# Side-chain preferences at the interface of a minibinder and a DUF2922 protein

A valine on a strand of the target lies where the binder's own strand and first helix converge, touched by side chains from both. The target is a DUF2922 domain-containing protein from Marinilactibacillus, or possibly one domain of it, and its partner is a 75-residue minibinder. All structures and binding effects here are computed, not measured.

Target sequence: MNKINVTLFYNDSFPKKYVLSNEDAVDLIKLIKEDVSEFEIKENTYKTEELSSISFSDVDYEGQVQGVAIQFNEQ

Starting binder sequence: QFRRNGRPLRLVLIPAEKDPGGSPEEYQRELRRILALYLMLERLLREEDVDFVEDYPTDEEIDRLEREFRRRGVI

This is the structural model for those sequences.
Amino acid sequence: MNKINVTLFYNDSFPKKYVLSNEDAVDLIKLIKEDVSEFEIKENTYKTEELSSISFSDVDYEGQVQGVAIQFNEQ
Amino acid sequence: QFRRNGRPLRLVLIPAEKDPGGSPEEYQRELRRILALYLMLERLLREEDVDFVEDYPTDEEIDRLEREFRRRGVI
């Protein structure tokens, strides 16, 4: 099974969690690379400027969460 | 360090800070899966042509990344 947990972290609200296929995760990363101002996940729209990070983790691991994050740093 | 349209993006490993309650072997397998995910996301941010199954990193690549992160104190 090729699925990934994706978590959107915001400064001012609770994180939003999704389970995406590998293909949908790749598509999301491509949108991030294109520096789009908005994107959709499961009919919900998100503004990139409002996110502090997006993390990716294994759906099958029940221990303490390990993952990889893309952090949105602004200088 | 990744850049798109002048905006930097950082890829960060999110390790568990302590051993999970499960077996050390299970933890190590999950750590290696996350290290592989890190490598594939790094490639995707650079190249766009990554299949998470067909382009899975070699054991040598994962070992090298693990040694680097342990040296840096990330894990």

That valine is target V68. The binder's second strand pairs with the target backbone beside it, at A69 and Q71, while the binder's first helix covers target I29, F56 and V68. Each step makes one or more swaps in the parent, the best design so far, and swaps are carried forward only when predicted binding improves.

## The rim around target K33

Consider E48->K, which is predicted to leave binding about the same. Binder E48, in a loop, forms a salt bridge with target K33, whereas the lysine only grazes target K30 and K33. Reversing the charge costs little, perhaps because water competes effectively for an ion pair at the rim.

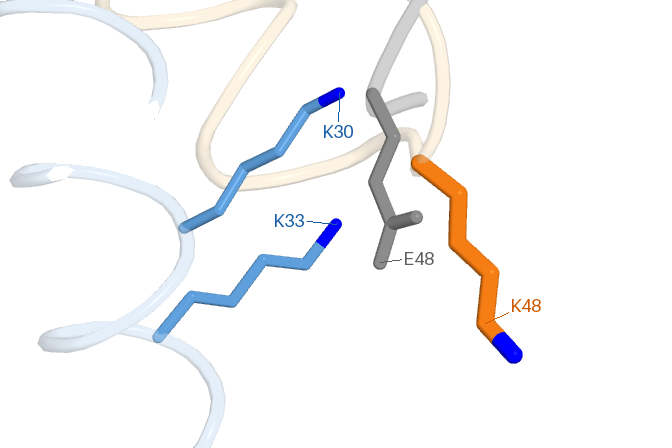
Binder E48->K, with the old side chain in gray, the new one in orange, and target K30 and K33 in blue. Dashes in these pictures mark polar contacts in a single prediction; the description keeps to bonds found in a majority of the models.

In the R4->Y variant, modelled binding is about as strong as in the parent. The arginine, on the binder's first strand, hydrogen-bonds to the backbone of target I32 and rests against K33 and D35. Tyrosine keeps only the K33 contact, suggesting that the others add little in this arrangement.

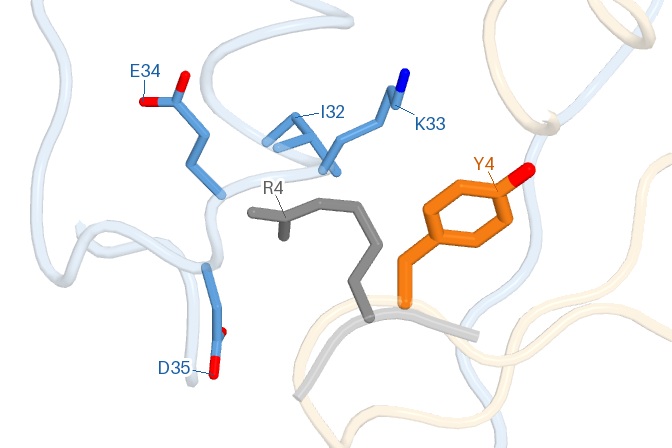
Binder R4->Y beside target I32, K33, E34 and D35.

## The target loop from D58 to G67

Given A16->S + K18->N + L31->F, the binder is expected to bind much as before. Its loop residue 16 shifts from target Q66 to V65, residue 18 still has no lasting contact, and helix residue 31 only brushes target Q66 in either form. Such peripheral positions appear tolerant.

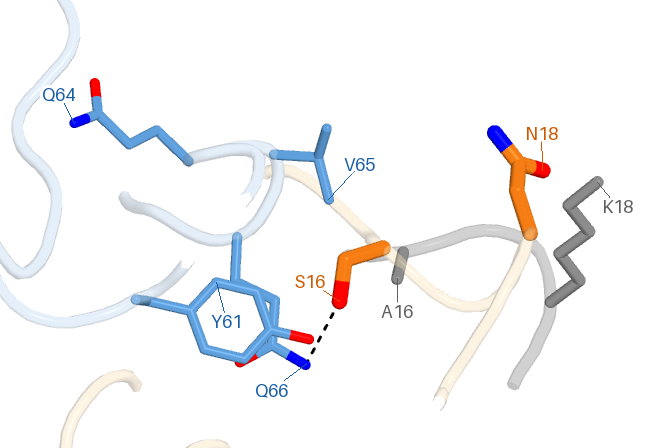
Binder A16->S + K18->N, shown with target Y61, Q64, V65 and Q66.

With E30->R + E47->G, the predicted association improves, and this variant becomes the parent. On the binder helix, E30 places a negative charge near target D58. Arginine removes that repulsion, keeps the contact with target Y61 and hydrogen-bonds to Q64. Binder loop residue 47 hardly reaches target K33 before or after, so position 30 is the likelier source of the gain, although neither swap is tested alone.

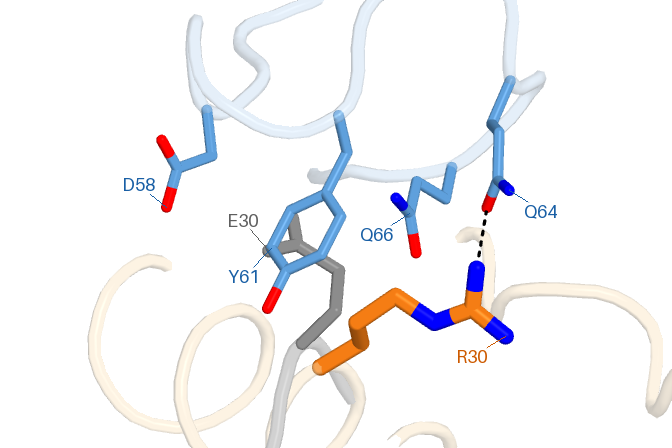
Binder E30->R among target D58, Y61, Q64 and Q66.

## The paired strands and the hydrophobic centre

Consider R10->F + I34->Q + F52->P, which is predicted to worsen binding. Binder F10 preserves the strand pairing with target Q71 and lies against Q71, N73 and E74. However, the helix glutamine loses target Q66, the loop proline loses target V26, and binder R33 gives up a salt bridge with target D60. Lost nonpolar packing may outweigh the new aromatic contacts, but the swaps cannot be separated.

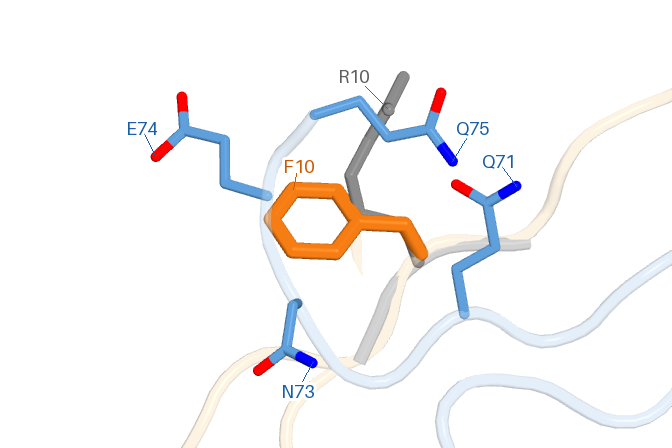
Binder R10->F alongside target Q71, N73, E74 and Q75.

In the L41->W + L45->W variant, computed binding is far weaker than in the parent. These helix leucines together cover target I29, F56, V68 and I70. The tryptophans retain those partners, with binder W41 also reaching target I4 and A25, and W45 reaching target K33. The added contacts do not explain the loss; plausibly the large rings crowd a surface already well filled.

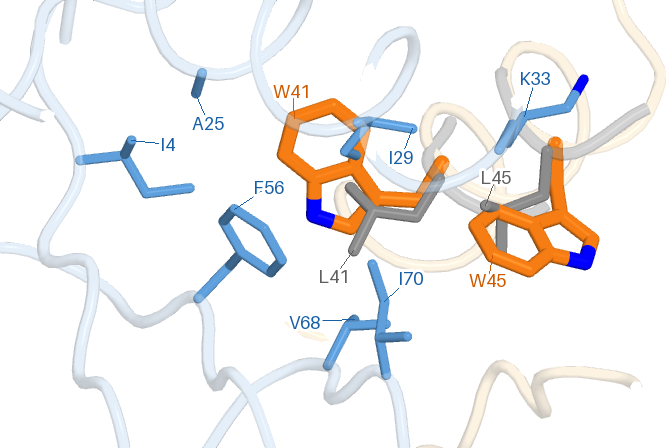
Binder L41->W + L45->W against target I4, A25, I29, K33, F56, V68 and I70.

Carrying L44->Q, the binder is expected to bind less readily. The helix leucine lies on target V26 and I29, and glutamine keeps only I29. Because this swap stands alone, the cost belongs to position 44, where a polar amide is probably a poor cover for aliphatic side chains.

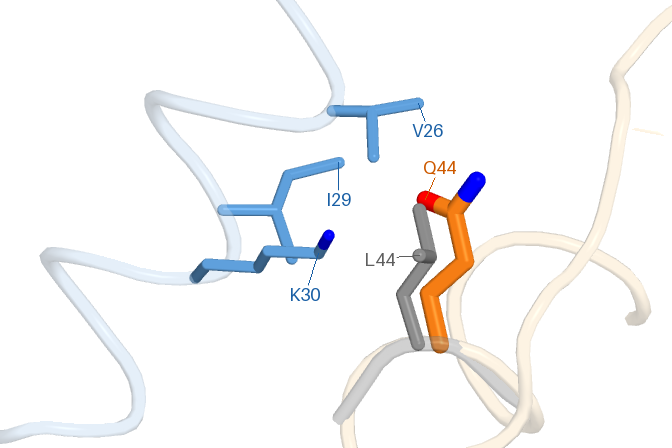
Binder L44->Q next to target V26, I29 and K30.

With R10->N + R30->E + Y38->I, the predicted association deteriorates sharply. In the parent, binder R10 pairs with target Q71, R30 engages target Y61 and Q64, and Y38 rests on target V68. The variant cannot be placed reliably on the target, so its contacts are unknown. Returning a negative charge to the vicinity of target D58 may contribute, as may either other swap.

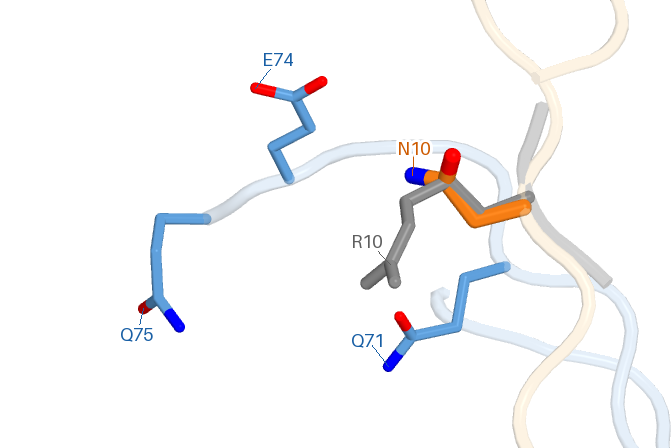
Binder R10->N, shown with target Q71, E74 and Q75.

Consider L41->I, which is predicted to improve binding and is carried forward. Isoleucine keeps the leucine's contacts with target I29, F56 and V68 and adds I70, while binder P8 settles against target N73. The two side chains are the same size but branch differently. Taken with the tryptophan variant, this suggests that the centre rewards shape more than bulk.

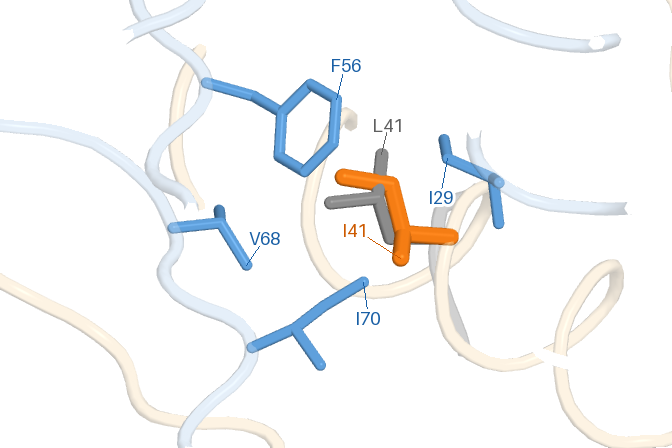
Binder L41->I among target I29, F56, V68 and I70.

## The binder's hairpin and neighbouring positions

In the N5->D + Y38->M variant, modelled binding is weaker than in the parent. Binder loop residue 5 largely withdraws from target D35, as might be expected of like charges, and binder P8 loses its backbone hydrogen bond with target N73. Methionine still touches target V68 from the helix but lacks tyrosine's broad ring. Either change could be responsible.

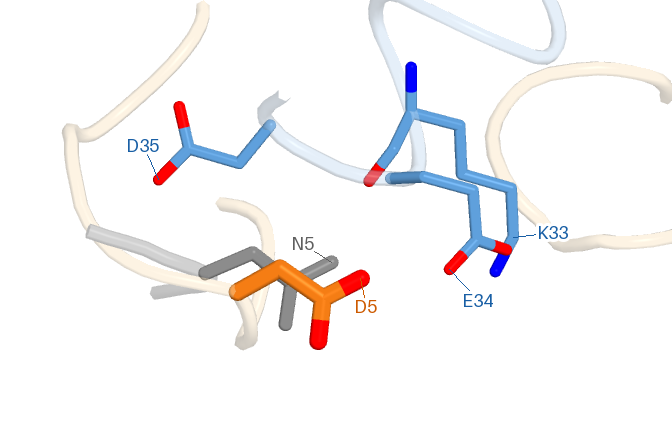
Binder N5->D near target K33, E34 and D35.

Given P8->T + K18->N, the binder is predicted to engage the target as before. Threonine loses the proline's packing against target N73 but preserves the backbone hydrogen bond to it, and binder residue 18 again finds no stable partner. At strand position 8, backbone pairing seems to matter more than the side chain.

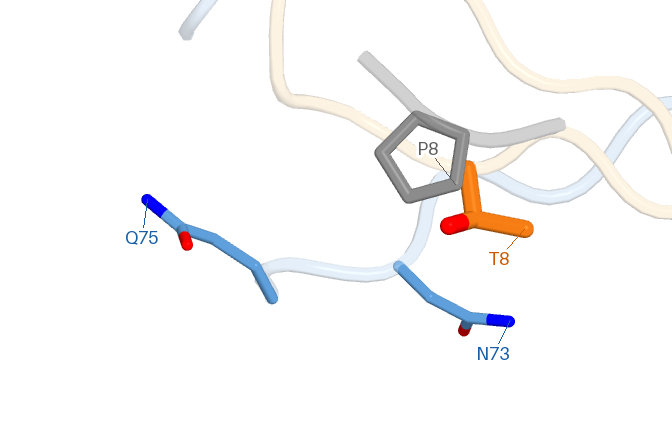
Binder P8->T beside target N73 and Q75.

With N5->Y + L9->F, the computed association seems to hold. On the binder strand, phenylalanine covers target I70 and F72 just as leucine does, while the tyrosine retains only a glancing contact with target D35. Loosening that contact thus appears tolerable, so the cost of N5->D + Y38->M more likely reflects the added charge or the missing ring.

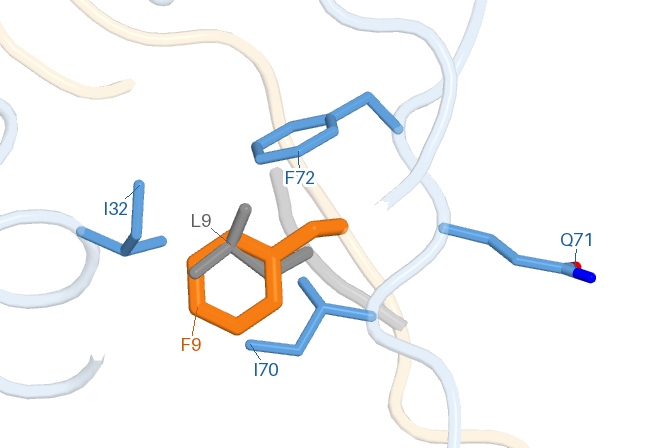
Binder L9->F with target I32, I70, Q71 and F72.

## The flanks of the binder helix

Consider L13->K + R33->A + F52->Y, which is predicted to worsen binding greatly. Alanine removes both the salt bridge and the packing between binder R33 and target D58. Binder strand residue 13 remains marginal, though nearby L11 loses target V68. Binder Y52 keeps target N22 and V26 but brings a hydroxyl to a partly nonpolar patch. The loss at D58 is conspicuous, yet no single swap can be blamed.

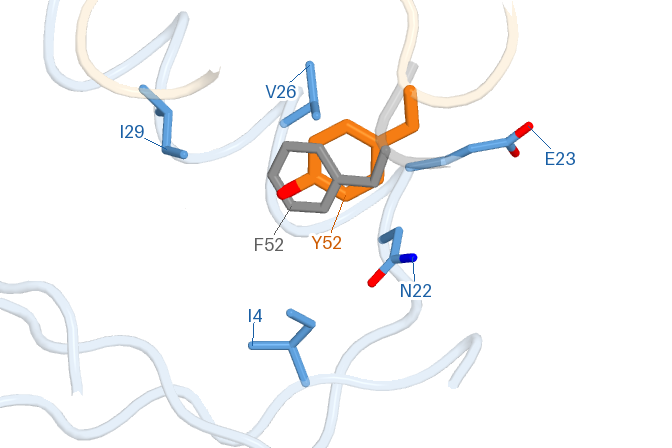
Binder F52->Y near target I4, N22, E23, V26 and I29.

In the R33->Y + L44->I variant, predicted binding roughly matches that of the parent. Tyrosine forfeits the salt bridge but still lies against target D58, and isoleucine keeps target V26 and I29 while adding K30. Unless the swaps offset one another, the salt bridge is dispensable, and its loss alone would not explain the preceding step.

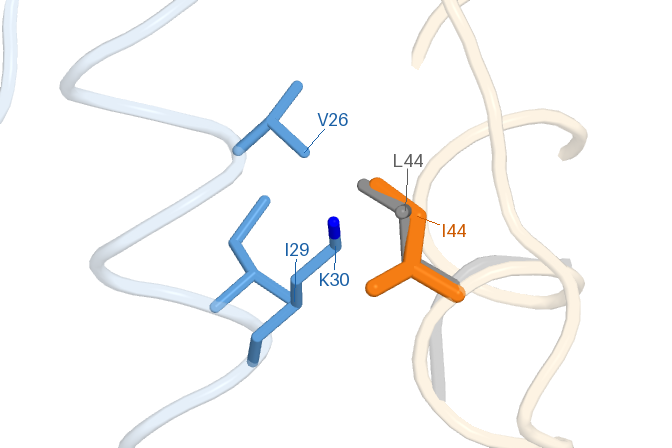
Binder L44->I against target V26, I29 and K30.

## The target surface near I32 and V36

Carrying R3->Y + R4->N + A16->P, the binder is expected to bind more readily, and it becomes the parent. Binder R4 has no persistent contact in the outgoing parent. The shorter asparagine hydrogen-bonds to target T48 and to the backbone of I32 and V36, nestling against I32, T48 and F72. Its neighbour, binder N5, gains hydrogen bonds to target D35 and V36.

Binder Y3 merely skims target I32 and D35, and residue 16 stays at the fringe of target Q66. An amide can both donate and accept hydrogen bonds, which suits exposed backbone and makes N4 the likely contributor, though its effect is not isolated.

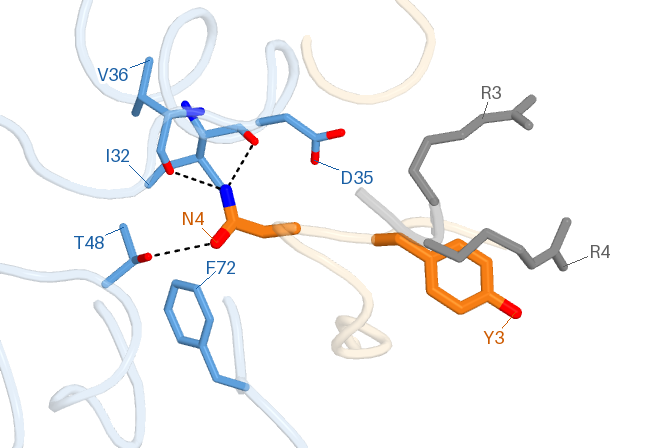
Binder R3->Y + R4->N with target I32, D35, V36, T48 and F72, the old binder superimposed on the new pose.

With N4->Y + R10->M + Y38->L, the modelled association deteriorates severely, and the parent stands. Binder Y4 keeps none of the asparagine's contacts, and N5 loses its hydrogen bonds to the backbone of target D35 and V36. Binder M10 retains backbone pairing with target Q71 but loses the additional hydrogen bond to it and the contact with N73. Binder L38 still meets target V68. Tyrosine at position 4 is tolerated in place of arginine, so any cost it carries here probably comes from removing the asparagine's network; the other swaps may also contribute.

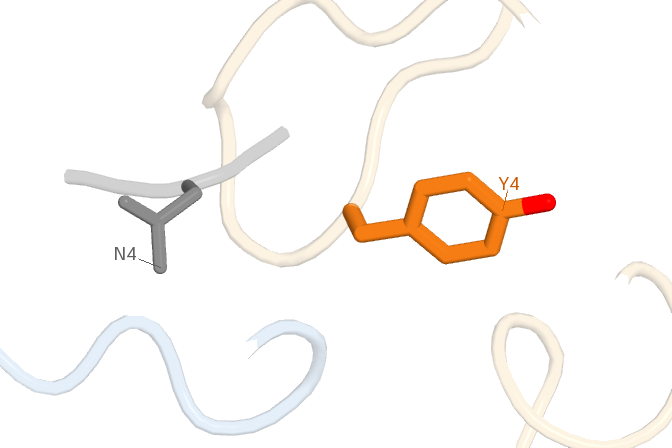
Binder N4->Y, the old binder superimposed on the new pose, with no target residue near enough to draw.

## The interface as a whole

The best design carries R3->Y + R4->N + A16->P + E30->R + L41->I + E47->G, and its predicted binding is far better than that of the start.

Final binder sequence: QFYNNGRPLRLVLIPPEKDPGGSPEEYQRRLRRILALYLMIERLLRGEDVDFVEDYPTDEEIDRLEREFRRRGVI

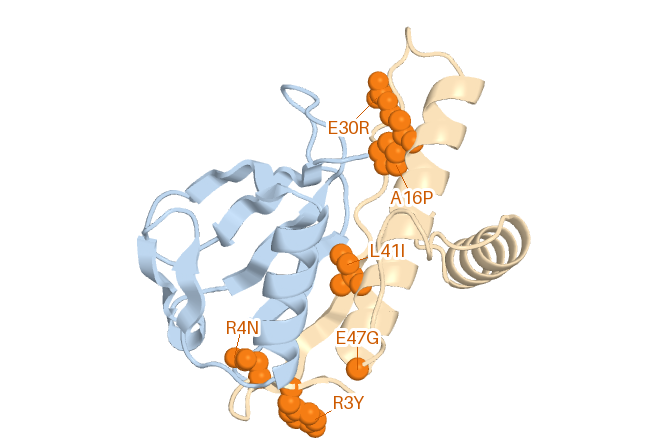
The final complex, with the target in pale blue, the binder in pale orange, and side chains that differ from the start as orange spheres.

The predictions favor a binder whose residues 8, 10, 12 and 14 pair with the backbone of target N73, Q71, A69 and G67. Beside them, binder L9, L11, L37, I41, L44 and L45 cover the hydrophobic surface around target V68. The clearest preferences, each resting on a single swap, are isoleucine over leucine at 41 and an aliphatic side chain over glutamine at 44. Paired tryptophans at 41 and 45 are strongly disfavored.

At the edges, where the evidence comes mostly from combined swaps, the predictions favor asparagines at binder positions 4 and 5 to meet the target backbone, arginine rather than an acid at 30, and a side chain at 33 long enough to reach target D58. An acid at 5 is best avoided. Binder R10, Y38 and F52 are prudent to keep, since every variant replacing one is predicted to bind worse, whereas positions 16, 18 and 48 appear to leave room for variation.